The target is a Cro/C1-type HTH DNA-binding domain-containing protein from Paenibacillaceae.

Target sequence: MPGVRSNLKEIMRAKDPNLSIRQLAKDIDYHFDSVRKMYKDEMVQYPRDLIWRLCKYFNVSPGHFIVAVHEDEDFNQ

Starting nanobody, numbered sequentially along the chain: QVQLVEYGGGSVQAGGYLRLSCVASGSSISGYDIGWYRQAPGKERELVASIDVDGKTFYADSVKGRFTISRDNAKNTVYLQMNSLKPEDTAVYYCAAFDENGESALYWGQGTQVTVSS

A model of the two together, with the target as the first chain:
Amino acid sequence: MPGVRSNLKEIMRAKDPNLSIRQLAKDIDYHFDSVRKMYKDEMVQYPRDLIWRLCKYFNVSPGHFIVAVHEDEDFNQ
Amino acid sequence: QVQLVEYGGGSVQAGGYLRLSCVASGSSISGYDIGWYRQAPGKERELVASIDVDGKTFYADSVKGRFTISRDNAKNTVYLQMNSLKPEDTAVYYCAAFDENGESALYWGQGTQVTVSS
């Protein structure tokens, strides 16, 4: 299905394989359920504030978290 | 509950290739996201590649286009095909398992040495 997917899970594992979503939500002062949804790639709408807090926390740009997926693509990212 | 063992490490010349295997026992690998990490002496362990239960892959920028991760759930194994190897790929390579809802690594293998000579 075309759209976007979240790489939050992979970025967390790349940066710190011991970091939990509960600790991340606490560290960025954001609602746990929203962070969990982004982690599981279940988020339908990406809040600007959440994206900014994640980019600041991991020192990366939004393009690292949100990746376009095309219909005919077995996407590696 | 799950034991992971890495195979396929060794010494190879720059430009060469190796295929690593992460073989699971004790439980099926199909319920786990698997990551390959590496650690060179004096450096922090870094994620090289990962594959989730649905087959979604992720690669570090340093290996993208050269390494390929794949899973064969029937053989309870995850592979890392490493092509165009460089001396900077020299490290101990570890596989780690995350349950698909888990937030941290639950199980680590013992590691396999990869040495790439110029």
């Amino acid at each position: 299905m075309p759209g976007v997917r979240s790489n939050l899970k992979e970025i967390m594992r790349a940066k710190d394989p011991n970091l939990s979503i509960r600790q991340l939500a606490k560290d960025i002062d954001y609602h746990f359920d929203s962070v969990r949804k982004m982690y599981k790639d279940e988020m339908v709408q990406y809040p600007r504030d959440l994206i900014w807090r994640l980019c600041k926390y991991f020192n990366v740009s939004p393009g690292h978290f949100i990746v376009a997926v095309h219909e005919d693509e077995d996407f590696n990212q | 509950q799950v034991q992971l063992v890495e195979y396929g490490g060794g010494s190879v010349q720059a430009g060469g290739y190796l295929r690593l295997s992460c073989v699971a026992s004790g439980s099926s690998i199909s319920g786990y996201d698997i990551g390959w990490y590496r650690q060179a002496p004096g450096k922090e362990r870094e994620l090289v590649a990962s594959i989730d239960v649905d087959g979604k892959t992720f690669y570090a920028d340093s290996v993208k286009g050269r390494f390929t991760i794949s899973r064969d759930n029937a053989k309870n194994t995850v592979y890392l095909q490493m092509n165009s190897l460089k001396p900077e790929d020299t490290a101990v390579y570890y596989c780690a398992a995350f349950d698909e809802n888990g937030e941290s690594a639950l199980y680590w293998g013992q590691g396999t040495q990869v040495t790439v000579s110029s």

All structures and binding changes here were computed by a model, not measured.

Phe58Tyr, in the binder's CDR2, was predicted to leave the nanobody an essentially unchanged partner for the target. Phe58 rested against target Glu10 and Gln77, while the tyrosine kept only the Glu10 contact. Its hydroxyl found no steady hydrogen bond, and the starting design remained the parent.

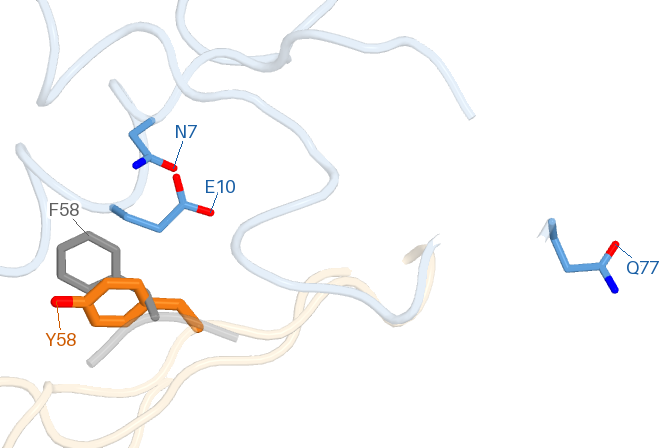
Phe58Tyr, with the old side chain in gray, the new one in orange, and target Asn7, Glu10 and Gln77 in blue. Dashes in these pictures mark polar contacts in a single prediction; the text follows the consensus of the predictions, so the two can differ.

Ser104Trp, in CDR3, came out behind the parent in the predictions. The serine had sat against target Asn18, but the variant could not be placed reliably on the target. A small residue may fit best beside this target loop, though there were no dependable new contacts to check that against.

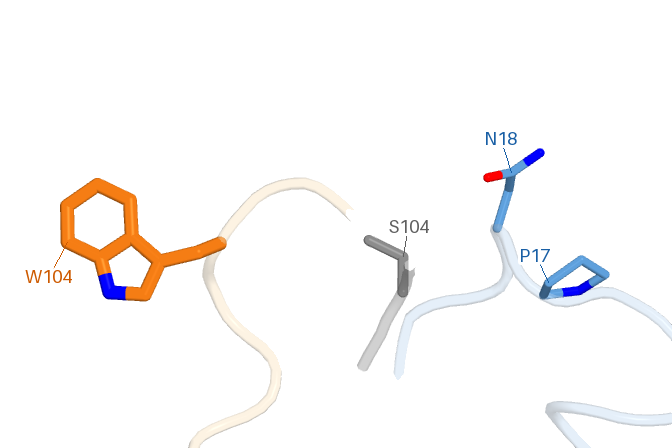
Ser104Trp laid onto the parent's pose, with target Pro17 and Asn18.

With Asp33Phe in CDR1, the binder was expected to bind about as strongly as before. The aspartate formed salt bridges with target Lys9 and Arg13, whereas the ring lay against Lys9, Glu10 and Arg13. Elsewhere, binder Lys56 gained a hydrogen bond to target Asn7 and binder Glu103 a salt bridge to target Arg22, while CDR3 gave up contacts with target Pro17 and Asn18. The gains and losses may have cancelled, and Asp33 stayed.

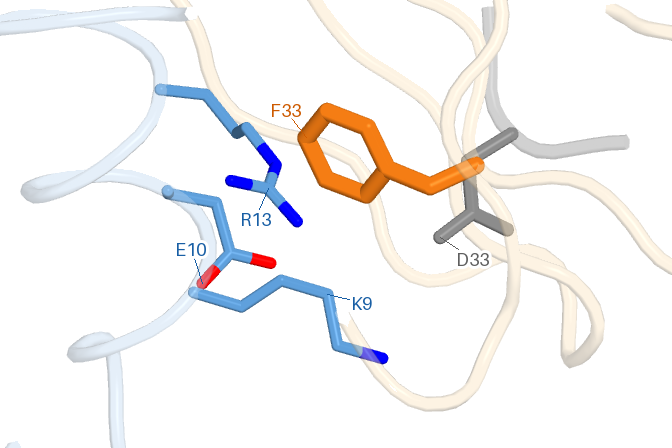
Asp33Phe with target Lys9, Glu10 and Arg13.

Ser104Glu made the nanobody a looser partner in the model. As with tryptophan, replacing the serine beside target Asn18 left no trustworthy binding pose. Two chemically different, larger side chains had now fared poorly, which suggested a limit on size or a role for serine in shaping the loop.

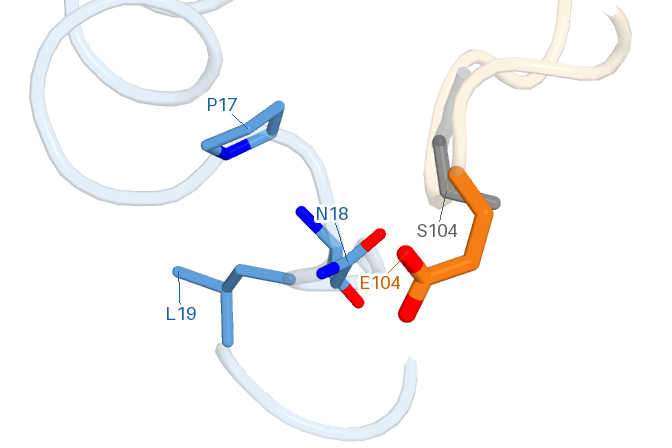
Ser104Glu laid onto the parent's pose, with target Pro17, Asn18 and Leu19.

Leu106Pro, in CDR3, came out ahead in predicted binding and became the new parent. The leucine had made no consistent contact, but the proline nestled against target Pro17 and Asn18, and binder Trp108 gained a hydrogen bond to that asparagine. Proline restricts the backbone, so it plausibly held this end of CDR3 in a shape suited to the target loop. That apparently outweighed the loss of binder Asp52's salt bridge to target Lys9 and of some packing by binder Phe58 and Ser104.

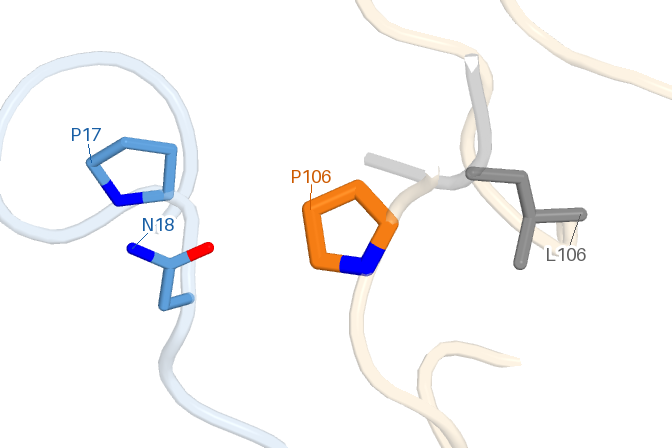
Leu106Pro with target Pro17 and Asn18.

Adding Glu100Pro, also in CDR3, was predicted to strengthen binding, and it too was carried forward. The glutamate had only grazed target Lys9, Arg13 and Tyr39, making little use of its charge. With proline, the backbone at this position hydrogen-bonded to Tyr39, and binder Asp52 regained its salt bridge to target Lys9. The benefit probably came from how the ring positioned the main chain.

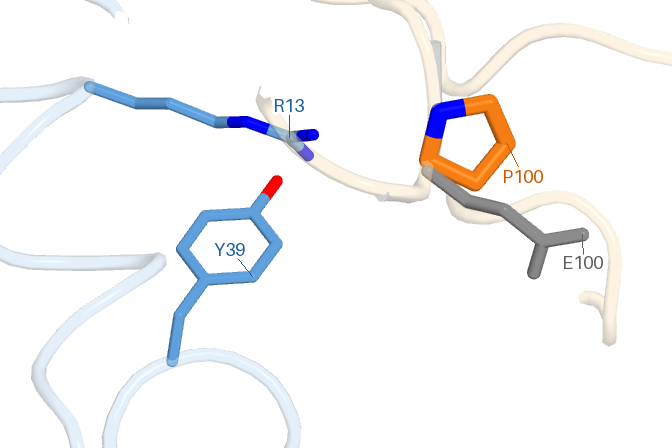
Glu100Pro with target Arg13 and Tyr39.

Glu103Thr gave the target a much looser partner, according to the model. In the parent, this CDR3 glutamate lay against target Ile21 and formed a salt bridge with Arg22. Threonine, shorter and uncharged, did neither and merely brushed target Ser20. Reach, charge or both seemed to matter here.

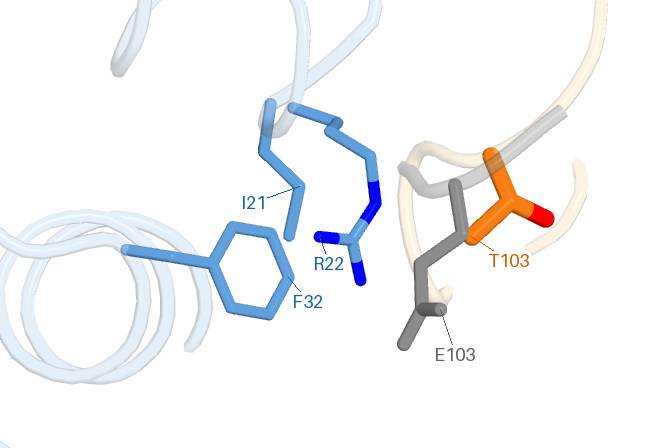
Glu103Thr with target Ile21, Arg22 and Phe32.

Lys56Asp, in CDR2, was computed to be about level with the parent and was not kept. The lysine sat near target Arg5, so reversing its charge removed a possible repulsion. However, the aspartate made no lasting contact of its own, and binder Asp52 lost its salt bridge to target Lys9, perhaps offsetting any relief.

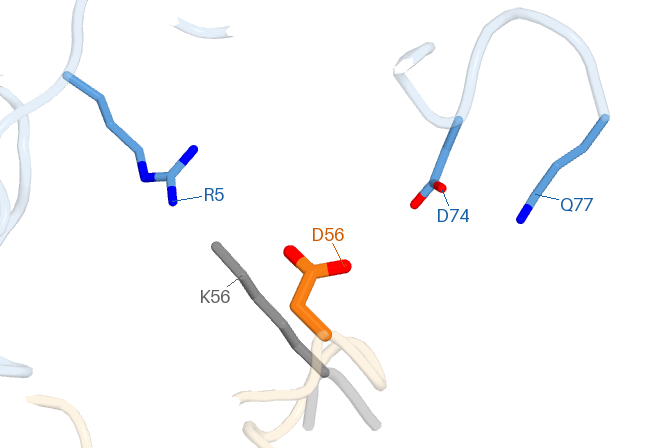
Lys56Asp with target Arg5, Asp74 and Gln77.

With Pro106Gly, the binder was expected to bind far less strongly. The proline's packing against target Asn18 dwindled to a glancing touch, binder Trp108 lost its hydrogen bond to that residue, and binder Glu103 came off target Ile21. New CDR2 contacts with target Arg5, Ser6 and Glu10 did not compensate. Since glycine is the most flexible residue, this supported the idea that Pro106 organized the loop around it.

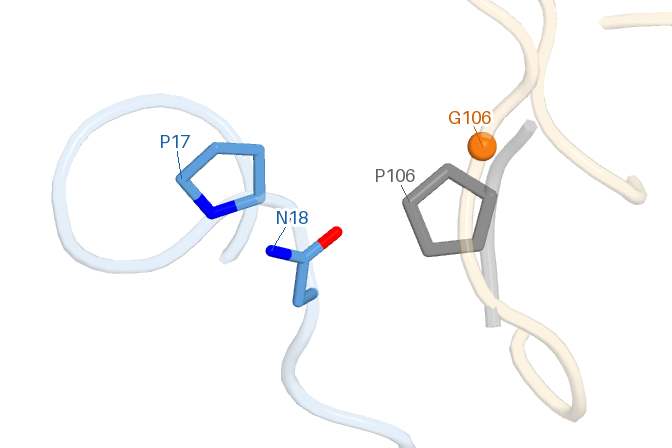
Pro106Gly with target Pro17 and Asn18.

Gly102Met, in CDR3, produced a much looser predicted partner. The glycine's backbone hydrogen-bonded to the backbone of target Ile21 and to target Tyr39. Methionine kept the Ile21 bond and packed against both residues, but the Tyr39 bond disappeared, as did binder Glu103's contact with Ile21. The added side chain probably disturbed a close main-chain fit that was worth more than the extra hydrophobic contact.

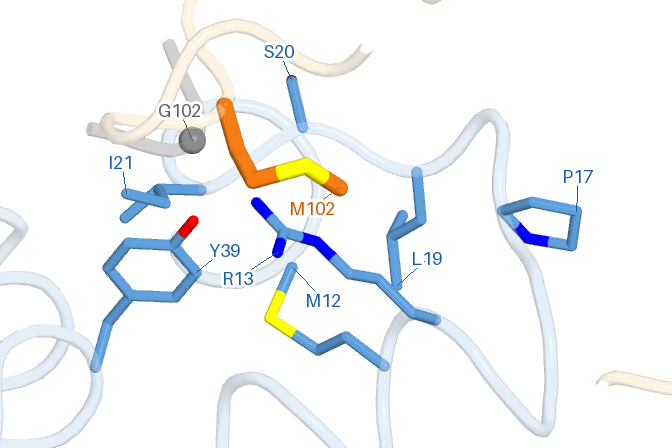
Gly102Met with nearby target residues, including Ser20, Ile21 and Tyr39.

Asp33Glu fell far behind the parent in the calculations. Glutamate still formed salt bridges with target Lys9 and Arg13, but no longer packed against the arginine. Binder Asp52 also lost its bridge to Lys9, and binder Pro100 and Gly102 lost their backbone hydrogen bonds to target Tyr39. Accommodating one extra methylene may have shifted the neighboring loops, even with the charge preserved.

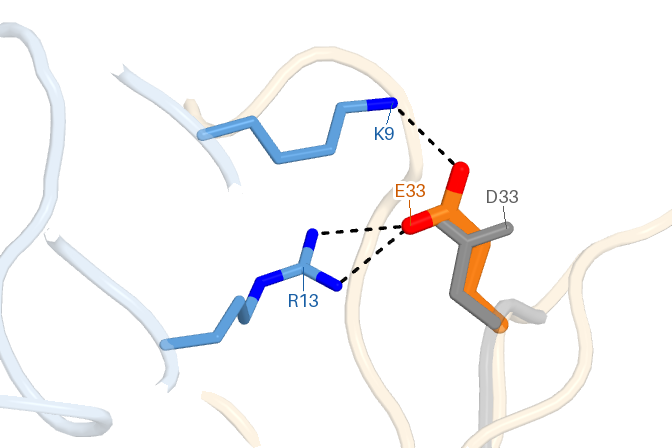
Asp33Glu with target Lys9 and Arg13.

Gly102Pro was predicted to weaken binding greatly. The ring touched target Ile21 and Tyr39, but the glycine's backbone hydrogen bonds to them were gone. Binder Pro100, Glu103 and Trp108 lost contacts too, although Glu103 found a hydrogen bond to target Ser20. Proline lacks an amide hydrogen and cannot adopt many of glycine's conformations. As with methionine, packing seemed a poor exchange for backbone bonding.

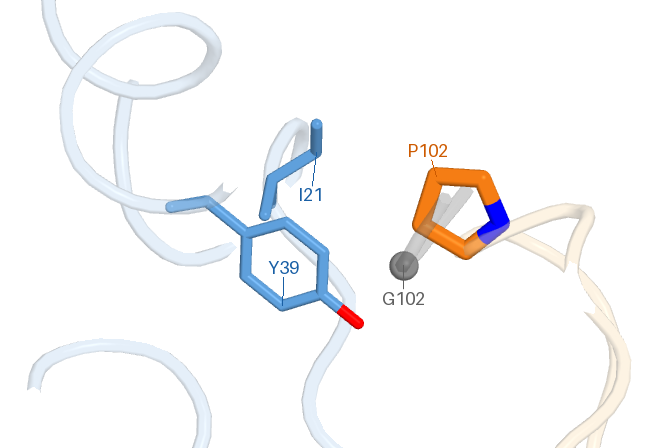
Gly102Pro with target Ile21 and Tyr39.

Asp52Ile, in CDR2, left the target with a looser modelled partner. The aspartate formed salt bridges with target Lys9 and Arg13, despite lying near the negative Glu10, whereas isoleucine scarcely reached Arg13. The CDR3 hydrogen bonds to target Tyr39 also vanished, with binder Pro100 bonding to target Lys9 instead. A hydrophobic side chain appeared ill suited to this charged helix face.

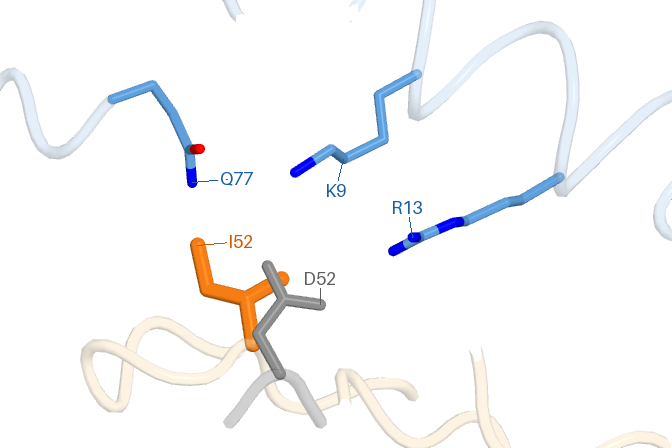
Asp52Ile with target Lys9, Arg13 and Gln77.

Asp52Glu came out ahead in the predictions and joined the two prolines in the parent. Glutamate kept the salt bridge to target Lys9, dropped the one to Arg13 and remained near Glu10. The contacts alone did not explain the gain, although the longer side chain may have reached the lysine more comfortably.

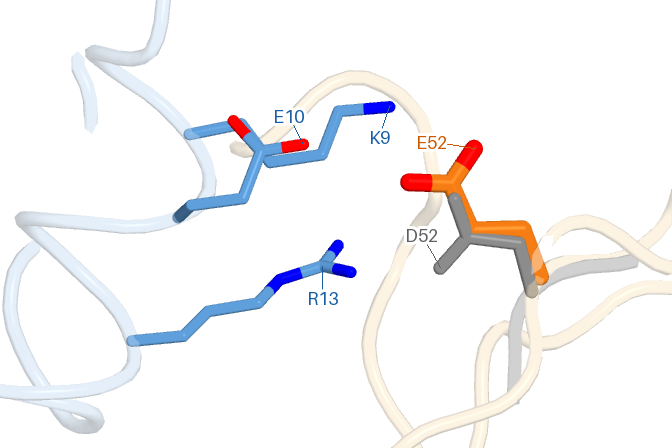
Asp52Glu with target Lys9, Glu10 and Arg13.

With Pro100Trp, the binder was expected to bind much less strongly. The indole leaned on target Lys40, but the backbone hydrogen bonds from binder positions 100 and 102 to target Tyr39 were lost. Binder Glu103 picked up contacts with target Arg22 and Phe32 without rescuing the variant. The loop shape supported by proline probably mattered more than these additions.

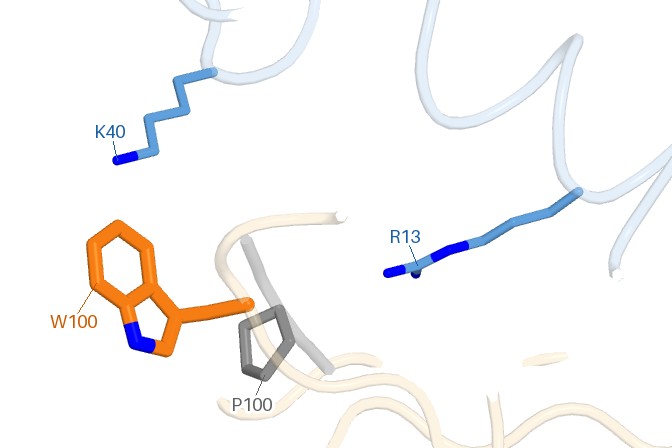
Pro100Trp with target Arg13 and Lys40.

Pro100Ala made a looser partner in the model, though less drastically than tryptophan. Alanine only skimmed target Arg13 and Tyr39, and the same backbone bonds to Tyr39 disappeared while binder Glu103 again paired with target Arg22. Because a small residue lost those bonds too, bulk alone was an unlikely explanation, which pointed to proline's backbone constraint.

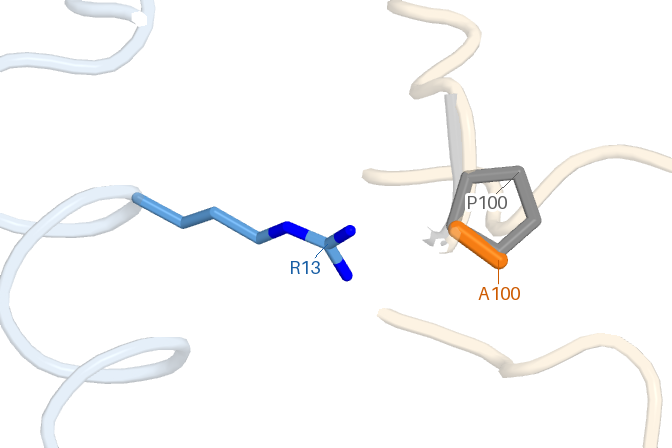
Pro100Ala with target Arg13.

Asp33Gln landed far behind the parent in predicted binding. Glutamine still lay against target Arg13 and hydrogen-bonded to it, but the salt bridges to Lys9 and Arg13 were gone, as was binder Lys56's bridge to target Glu10. Together with Asp33Glu, this suggested that a short acid fitted best in the proline-containing parents. Phenylalanine had been tolerated in the starting design, perhaps because its broader packing and rearranged contacts made up for the missing charge.

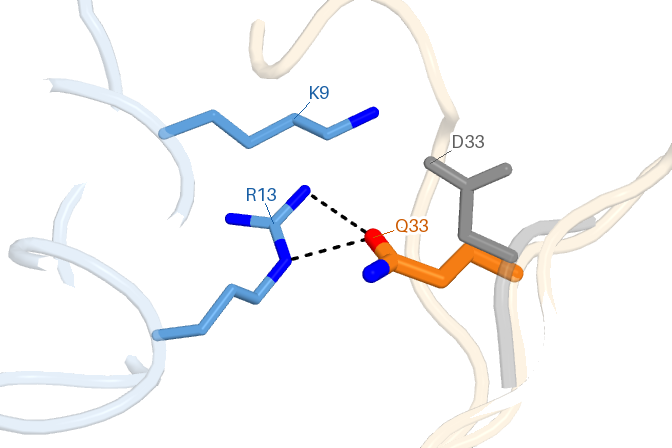
Asp33Gln with target Lys9 and Arg13.

The best design overall was Asp52Glu/Glu100Pro/Leu106Pro. It was predicted to bind far better than the starting nanobody, with moderate confidence in the modelled interface.

Final sequence: QVQLVEYGGGSVQAGGYLRLSCVASGSSISGYDIGWYRQAPGKERELVASIEVDGKTFYADSVKGRFTISRDNAKNTVYLQMNSLKPEDTAVYYCAAFDPNGESAPYWGQGTQVTVSS

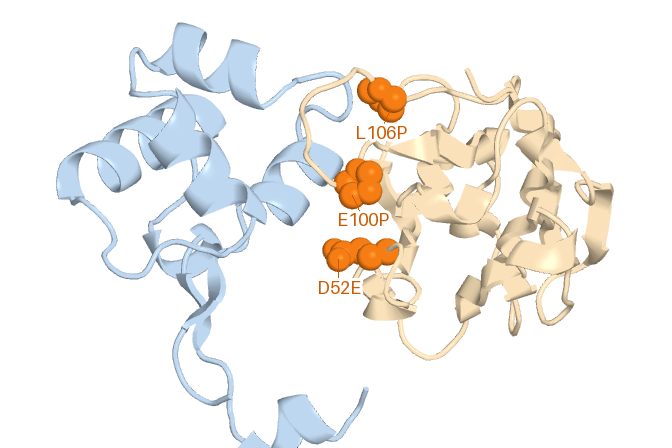
The final complex, with the target in pale blue, the binder in pale orange and the Asp52Glu/Glu100Pro/Leu106Pro side chains as orange spheres.

The predictions favored a binder that met the target's helical Lys9 and Arg13 with acids of particular lengths, aspartate at position 33 and glutamate at 52. Binder Tyr37, Leu47, Phe98 and Trp108 supplied aromatic and hydrophobic packing around target Arg13, Ala14 and Pro17, though none of them was varied. In CDR3, the model preferred Pro100 and Gly102 for backbone hydrogen bonding at target Tyr39 and Ile21, the long acidic Glu103 beside Ile21, and Pro106 against target Asn18. The substitutions tried at binder positions 56 and 58 made little difference.

The changes to avoid in the binder, by these predictions, were enlarging Ser104, giving position 102 a side chain, replacing either new proline, trading Glu103 or the acid at 52 for a neutral branched residue, and putting glutamate or glutamine at 33. Extra side-chain contact did not pay when it cost CDR3 its backbone hydrogen bonds to target Tyr39.